Target sequence: MLLTDARRAARTGPSGELVPMAEQDRSLWRAGDIAEGIDIITAALPRGEVGPYQLQAAIAALHDEAPDYASTDWPQITLLYERLLALADNPVVSLNHAVAVAMSRGPEEGLRLVDLVADRLRDDHRVAAVRAHLLEMLGDDTAARESYRTAAKQAKSLPQQRYLNARAARLD

Starting nanobody (VHH) sequence: EVQLVESGGGLVQAGGSLRLFCAASGFTVSGALMAWLRQAPGKRREWVALILSGGSTFYADSVKDRFTISRDNAKNTVSLQMNSLKPEDTAIYFCARPEEGGRELWGQGTQVTVSS

In silico complex, binder last:
Amino acid sequence: MLLTDARRAARTGPSGELVPMAEQDRSLWRAGDIAEGIDIITAALPRGEVGPYQLQAAIAALHDEAPDYASTDWPQITLLYERLLALADNPVVSLNHAVAVAMSRGPEEGLRLVDLVADRLRDDHRVAAVRAHLLEMLGDDTAARESYRTAAKQAKSLPQQRYLNARAARLD
Amino acid sequence: EVQLVESGGGLVQAGGSLRLFCAASGFTVSGALMAWLRQAPGKRREWVALILSGGSTFYADSVKDRFTISRDNAKNTVSLQMNSLKPEDTAIYFCARPEEGGRELWGQGTQVTVSS
């Protein structure tokens, strides 16, 4: 399997749109694109249900302090999610925690955590979308494509459906 | 051996100020995520303040603008300056370093009592 030049025609932005990207670091671009896509799909934490907003603000600050998505301090974000979960059990927080674990310790461990939360978020497109991104990180393009299409069928907004179908089409 | 030791607690009148200290040994505070938590009798432990490895600080709404977390790298300590104290601030205050897997390293705590 050959890695392709990041400058070829298909780069997908947050809404499924094609965007120009710098050519200087293809691995940084690909990691940043995947991390950005996961952030868009997993949505912000529910207001008022997840414990102290201060921990949520700290997680947001760690994202904002990073000069790009590949430089994000995922180990520190993981620690903060674990503190949120100790204060209030929330399946959306658990899904976001799985993403942080995947980015800090690898997508295989992240996938195991996604599967543990899946029954608590039945038919929520975010589970299938996160699973798809993590499978893509592992290079399992067949499984990733199927999970992106599942997420697109479950998504209720047209921009999300477009984004997820575009991600699936990139893996053909 | 990694330890945290809190100090500086005591009895203080409402509206007063107090400064807590947390001395760390076995690691340096300069690159660590550090936090203050508190536990009132019969209540769950709650986050009061945190300082990120990069230095950004965050506070519970109940203490915002009254409390300040800071770190002194030369002394290897974290401190909590508490101003405009209220009776509801009465608690045992703990210094903590979060660890992977949801575990935390704690000190033994220091009692703060605010009388009305």

The target was a bacterial DUF6596 domain-containing protein, or possibly one domain of it. The site was largely helical, with hydrophobic residues such as Leu55, Ala58, Leu62, Leu79 and Leu80 among the polar Gln54, Glu65, Gln76, Glu82 and Arg83. Both chains are numbered sequentially, with no antibody numbering scheme. All structures and effects on binding were computed, and none was tested experimentally.

## Candidate 1

Leu52Ile, Gly54Tyr and Ser56Asn, all in CDR2, gave a better predicted binder than the starting design. The pose shifted. Ile52 kept the contact with target Leu62 and added Ala61. Gly54 had made no steady contact, whereas Tyr54 lay against target Leu62 and Glu65 and hydrogen-bonded to the Ser71 backbone. Asn56 lacked the serine's hydrogen bond to target Glu65. The added packing may have outweighed that loss, and all three changes were carried forward.

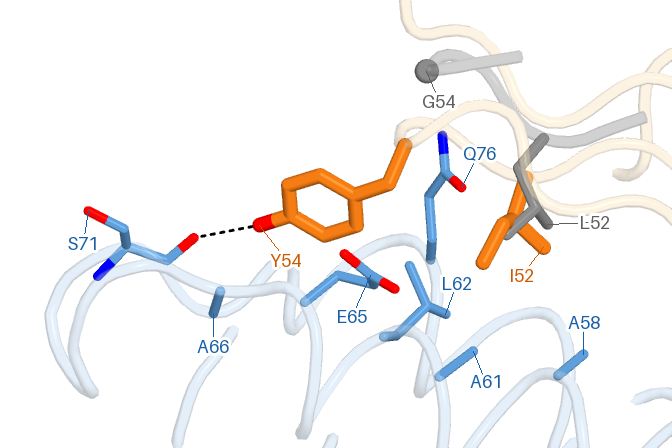
Leu52Ile and Gly54Tyr near target Ala61, Leu62, Glu65 and Ser71, with old side chains gray, new ones orange and target residues blue. Each close-up shows one of several predicted models, with close polar atoms joined by dashes; a bond that most other predictions lack is treated as absent in the text.

## Candidate 2

With Gly31Arg and Tyr54Lys, the nanobody was predicted to bind far more tightly. In CDR1, Arg31 made the same backbone hydrogen bond to target Gln76 as glycine had. Lys54 still lay along target Leu62 and Glu65, but its hydrogen bond went to the Ala61 backbone instead of Ser71. Some packing was lost elsewhere, so the contacts did not explain the large gain. This became the best design so far.

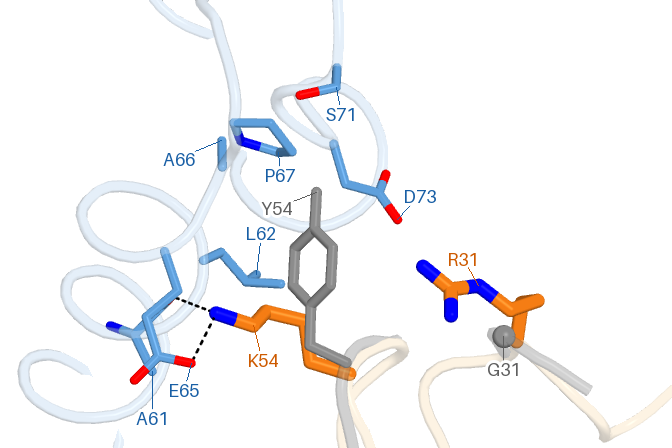
Tyr54Lys and Gly31Arg, with target Ala61, Leu62, Glu65 and Ser71.

## Candidate 3

Gly101Pro, in CDR3, had a strongly negative predicted effect. Gly101 had hydrogen-bonded through its backbone to target Glu82, and the variant could not be placed reliably. Proline lacks an amide hydrogen and restricts the backbone, either of which could have disrupted this loop. Candidate 2 was retained.

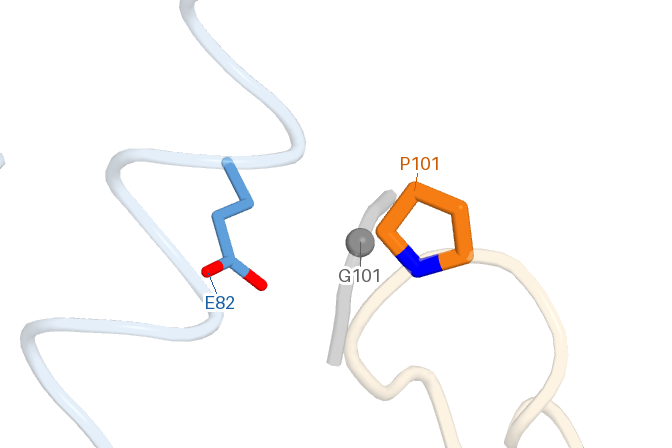
Gly101Pro near target Glu82, overlaid on the earlier pose.

## Candidate 4

Leu50Ile, Tyr59Phe and Gly101Ala came out far behind in the prediction. Leu50 had only grazed target Leu55 and Ala58, while Ile50 packed against Gln54 and Leu55. Ala101 kept the bond to target Glu82, but Phe59 lost the backbone hydrogen bond to target Gln54, and framework Arg44 lost its salt bridge to target Glu49. No single change could be blamed, and none was kept.

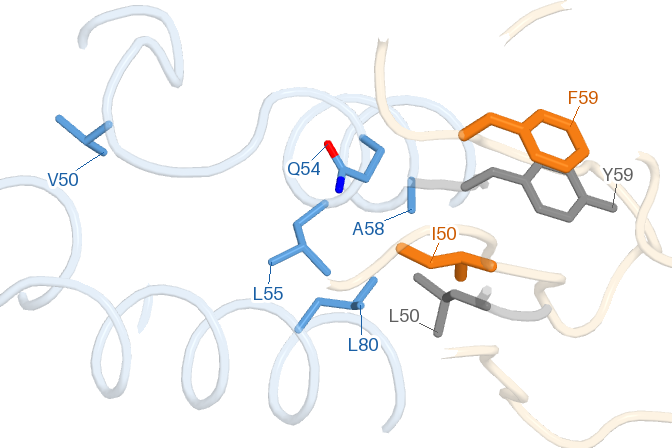
Leu50Ile and Tyr59Phe near target Val50, Gln54, Leu55 and Ala58.

## Candidate 5

Leu33Asp with Gly101Val made a much poorer predicted binder, without a dependable pose. Leu33, in CDR1, had rested against target Gln76, Leu79 and Leu80, a mostly nonpolar patch where a carboxylate would be costly to bury. Valine may also have strained the loop at position 101.

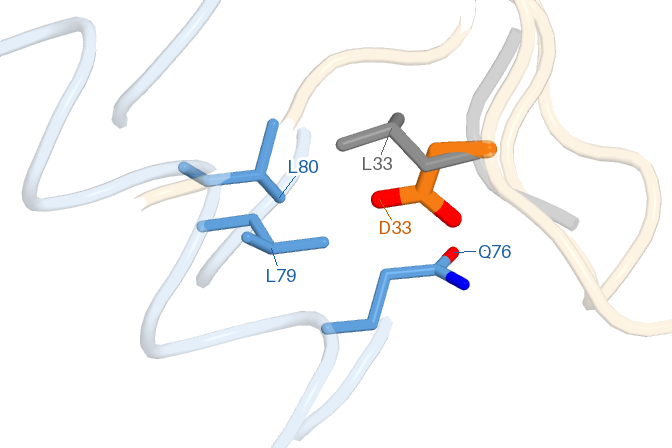
Leu33Asp near target Gln76, Leu79 and Leu80, overlaid on the earlier pose.

## Candidate 6

Tyr59Phe alone left predicted binding essentially unchanged. The hydrogen bond to target Gln54 came from the backbone and survived, so the hydroxyl appeared dispensable. This pointed to the other two changes, or the combination, as the problem in candidate 4. Candidate 2 remained the best design so far.

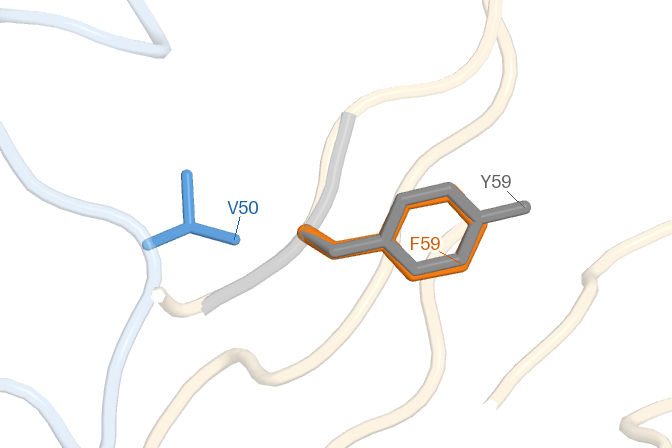
Tyr59Phe, with target Val50.

## Candidate 7

For Leu33Thr, Leu50Trp and Glu100Asp, the predicted effect was strongly negative, and the binding mode was unresolved. Threonine offered less nonpolar surface to target Leu79 and Leu80, and tryptophan added bulk near target Leu55. Glu100 had packed against target Arg105 and formed a salt bridge with it, which the shorter aspartate might not reach. Any of these could have contributed.

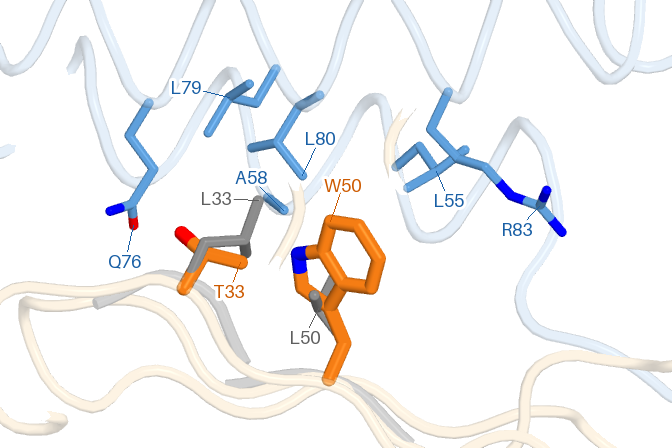
Leu50Trp and Leu33Thr near target Leu55, Ala58, Leu79 and Leu80, overlaid on the earlier pose.

## Candidate 8

The Phe58Asn variant was predicted to bind far more weakly. The CDR2 phenylalanine had covered target Ala57 and Ala58, and no reliable complex emerged without it. Alanines leave a shallow, nonpolar helix face that probably suited a flat ring better than a small polar amide.

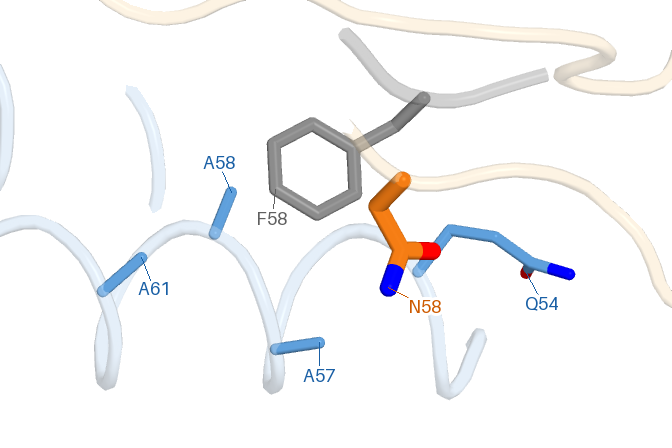
Phe58Asn near target Gln54, Ala57, Ala58 and Ala61.

## Candidate 9

Leu33Lys, Ser53Ala and Gly102Phe together fell far behind in the prediction, and their placement was uncertain. Lysine brought charge to the target's Leu79 and Leu80 patch. Alanine removed the hydroxyl through which Ser53 had bonded to target Asp73 and Gln76. Phenylalanine added a ring where Gly102 had just brushed target Glu82. Their effects could not be separated.

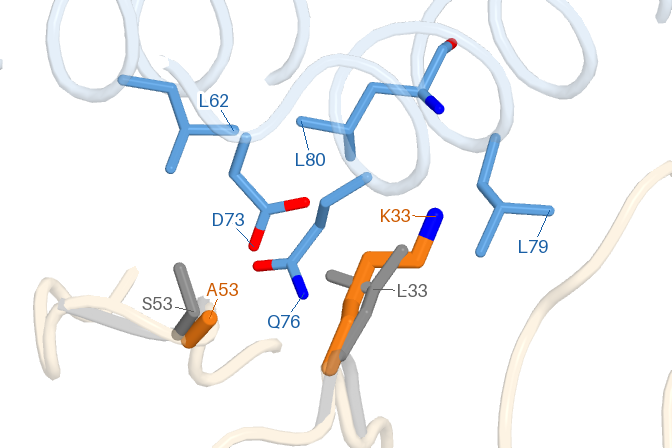
Leu33Lys and Ser53Ala near target Asp73, Gln76, Leu79 and Leu80, overlaid on the earlier pose.

## Candidate 10

Ala32Gly, Tyr59Leu and Gly102Ala yielded a poorer predicted binder. Leu59 preserved the backbone bond to target Gln54, and positions 32 and 102 remained marginal contacts. Binder Arg31, however, lost its backbone hydrogen bond to target Gln76, perhaps because the adjacent glycine loosened CDR1.

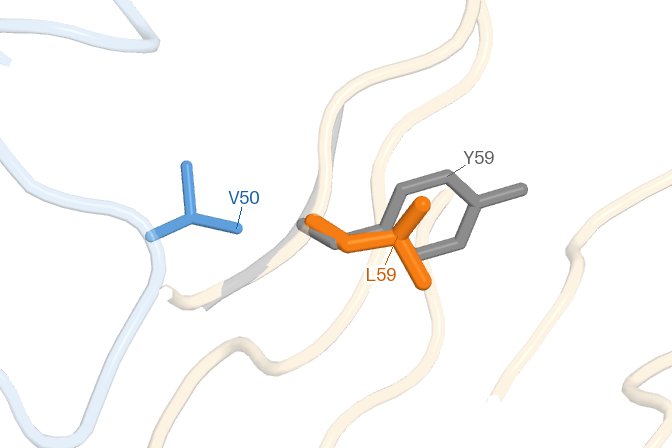
Tyr59Leu, with target Val50.

## Candidate 11

Combining Asn56Ser, Phe58Ile and Pro98Thr led to much weaker predicted binding. No trustworthy pose was obtained. Asn56 and Pro98 had touched the target only lightly, making the loss of the ring over target Ala57 and Ala58 a plausible cause, although replacing proline could also have reshaped CDR3.

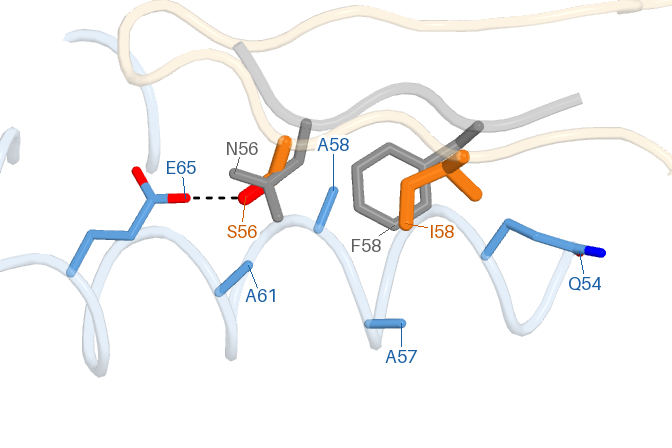
Phe58Ile and Asn56Ser near target Ala57, Ala58, Ala61 and Glu65.

## Candidate 12

Arg31Asn with Leu33Val was a far poorer predicted binder. Both new residues made backbone hydrogen bonds to target Gln76, but Val33 packed only against Leu80, where leucine had also reached Gln76 and Leu79. Binder Ser53 and Tyr59 lost their backbone bonds to the target. Valine may have been too short, though the removal of arginine could also have mattered.

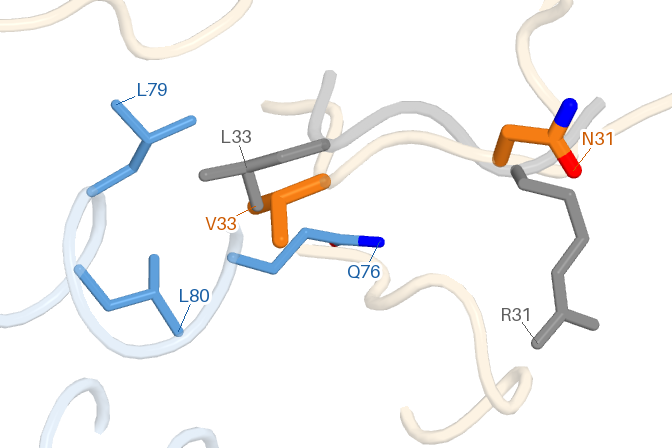
Leu33Val and Arg31Asn near target Gln76, Leu79 and Leu80.

## Candidate 13

The predicted effect of Phe58Tyr and Gly102Phe was strongly negative, with no convincing complex. Tyrosine kept a ring for target Ala57 and Ala58 but added a hydroxyl, while Phe102 may have crowded target Glu82. Because Gly102Phe also occurred in candidate 9, tyrosine was not necessarily responsible.

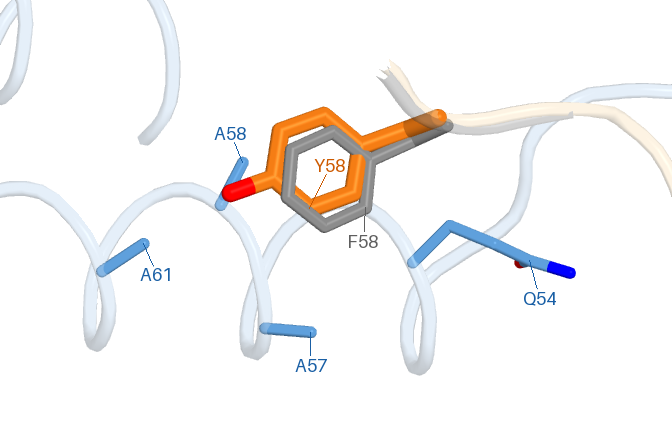
Phe58Tyr near target Ala57 and Ala58, overlaid on the earlier pose.

## Candidate 14

Glu100Leu on its own came out far behind in the prediction and left the pose undetermined. Leucine is similar to glutamate in size but cannot form the salt bridge to target Arg105. That charge pair therefore seemed an important anchor for CDR3.

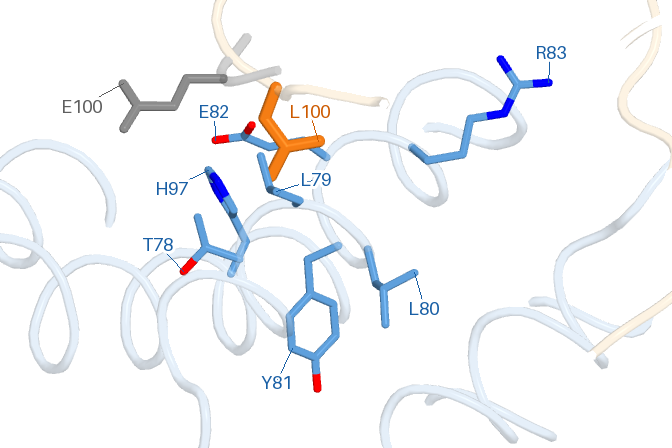
Glu100Leu, with target Leu79, Glu82, Arg83 and His97, overlaid on the earlier pose.

## Candidate 15

A nanobody carrying Phe58Thr, Glu99Phe and Glu100Arg was predicted to bind much more weakly, and it could not be positioned with confidence. Glu99 had been peripheral, near target Leu79 and Glu82. The likelier causes were the missing ring at position 58 and a positive charge where glutamate had paired with target Arg105.

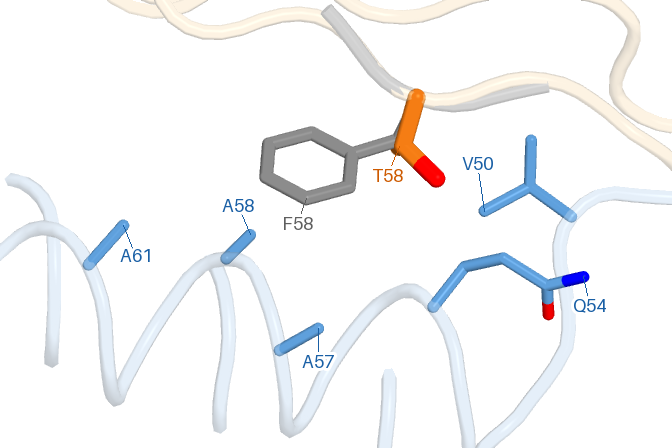
Phe58Thr near target Gln54, Ala57 and Ala58, overlaid on the earlier pose.

## Candidate 16

Arg31Lys, Leu33Tyr and Lys54Phe had a negative predicted effect. Tyr33 still covered target Leu79 and Leu80 and made a backbone hydrogen bond to Gln76, while Lys31 lost the one arginine had made. Phe54 packed against target Leu62 and Glu65 without lysine's bond to Ala61. Binder Asn56 and Gly102 gained hydrogen bonds, but framework Arg44 and Glu46 lost their contacts with target Glu49, which may have offset the gains.

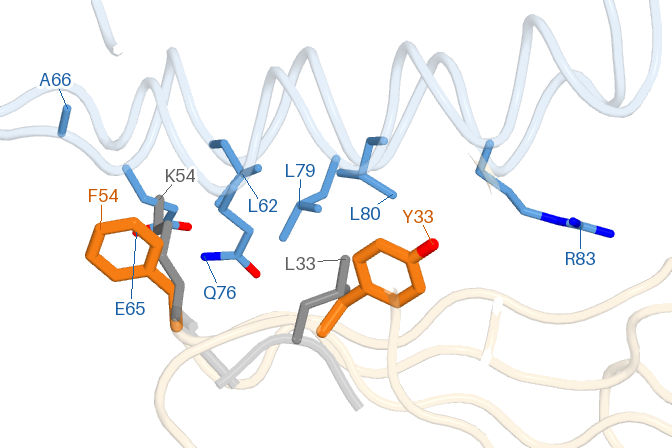
Leu33Tyr and Lys54Phe near target Leu62, Glu65, Gln76, Leu79 and Leu80.

## Candidate 17

Leu50Tyr produced a much poorer predicted binder. Tyr50 packed against target Leu55, which leucine had only skimmed, but framework Trp47 lost its backbone hydrogen bond to target Val50, and Glu46 its packing against target Glu49. As with Ile50, closer contact came with losses nearby, suggesting little room for a differently shaped side chain.

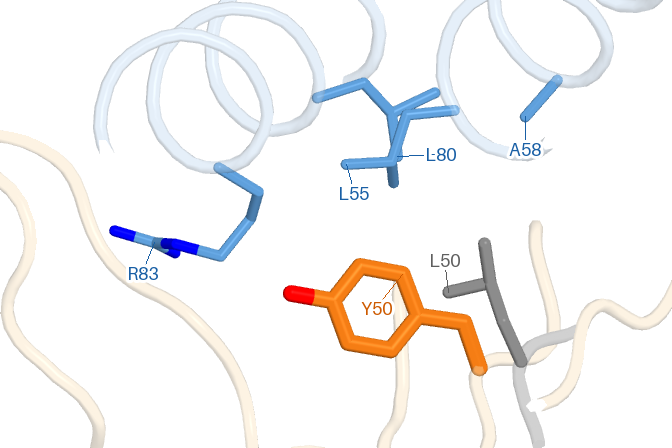
Leu50Tyr near target Leu55, Ala58, Leu80 and Arg83.

## Candidate 18

Lys54Tyr came out ahead of candidate 2 in the prediction and was kept. Tyr54 gave up the hydrogen bond to the target Ala61 backbone but still packed against Leu62 and Glu65. Binder Ile52 regained target Ala61, and Asn56 bonded to target Glu65, so the ring may have seated CDR2 better. This design differed from candidate 1 only by Gly31Arg, which identified arginine as the likely source of the gain in candidate 2, although its contacts did not show why.

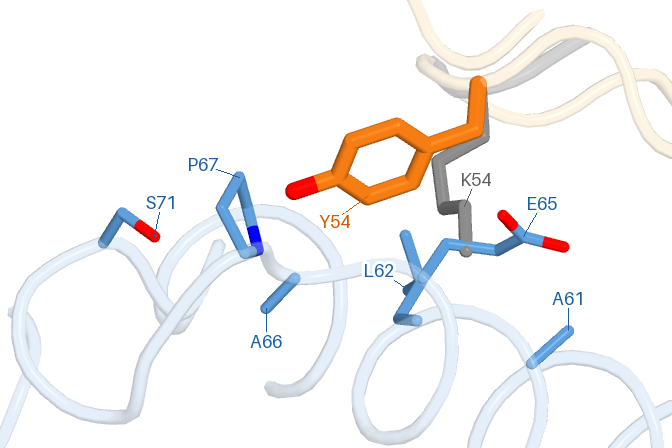
Lys54Tyr near target Ala61, Leu62, Glu65 and Ser71.

## Final design and site preferences

Candidate 18 was the best overall. It carried Gly31Arg, Leu52Ile, Gly54Tyr and Ser56Asn, had a confidently modeled interface, and was predicted to bind far more tightly than the starting design.

Final sequence: EVQLVESGGGLVQAGGSLRLFCAASGFTVSRALMAWLRQAPGKRREWVALIISYGNTFYADSVKDRFTISRDNAKNTVSLQMNSLKPEDTAIYFCARPEEGGRELWGQGTQVTVSS

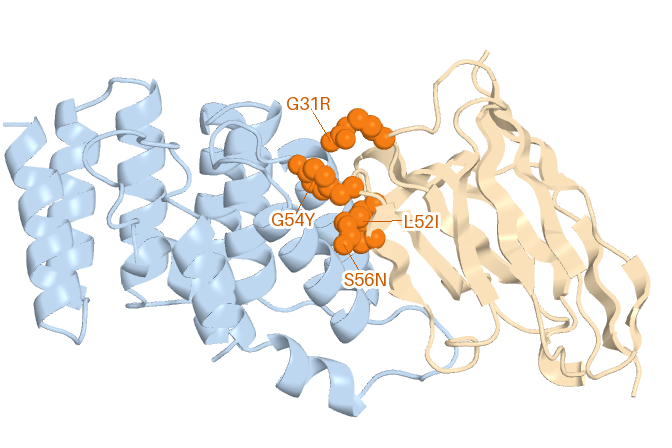
The final complex, with the target pale blue, the binder pale orange and side chains that differ from the start as orange spheres.

The predictions favored nonpolar packing along the target helices: Phe58 over target Ala57 and Ala58, Tyr54 against Leu62 and Glu65, Ile52 against Ala61 and Leu62, and Leu33 over Leu79 and Leu80. They also favored arginine at binder position 31 and an acidic Glu100 opposite target Arg105. Further polar contacts joined Ser53 to target Asp73 and Gln76, Asn56 to Glu65, the Gly101 backbone to Glu82, and Glu104 to Arg83. Position 59 bonded through its backbone and tolerated phenylalanine.

Single changes argued against a small polar residue at binder position 58, loss of the charge at 100, proline at 101 and tyrosine at 50. Charged or shorter residues at 33 and larger ones at 102 also looked unfavorable, though only in combination with other changes. Designs that lost the framework contacts with target Glu49 and Val50 generally fared worse in the predictions, even when they gained contacts elsewhere.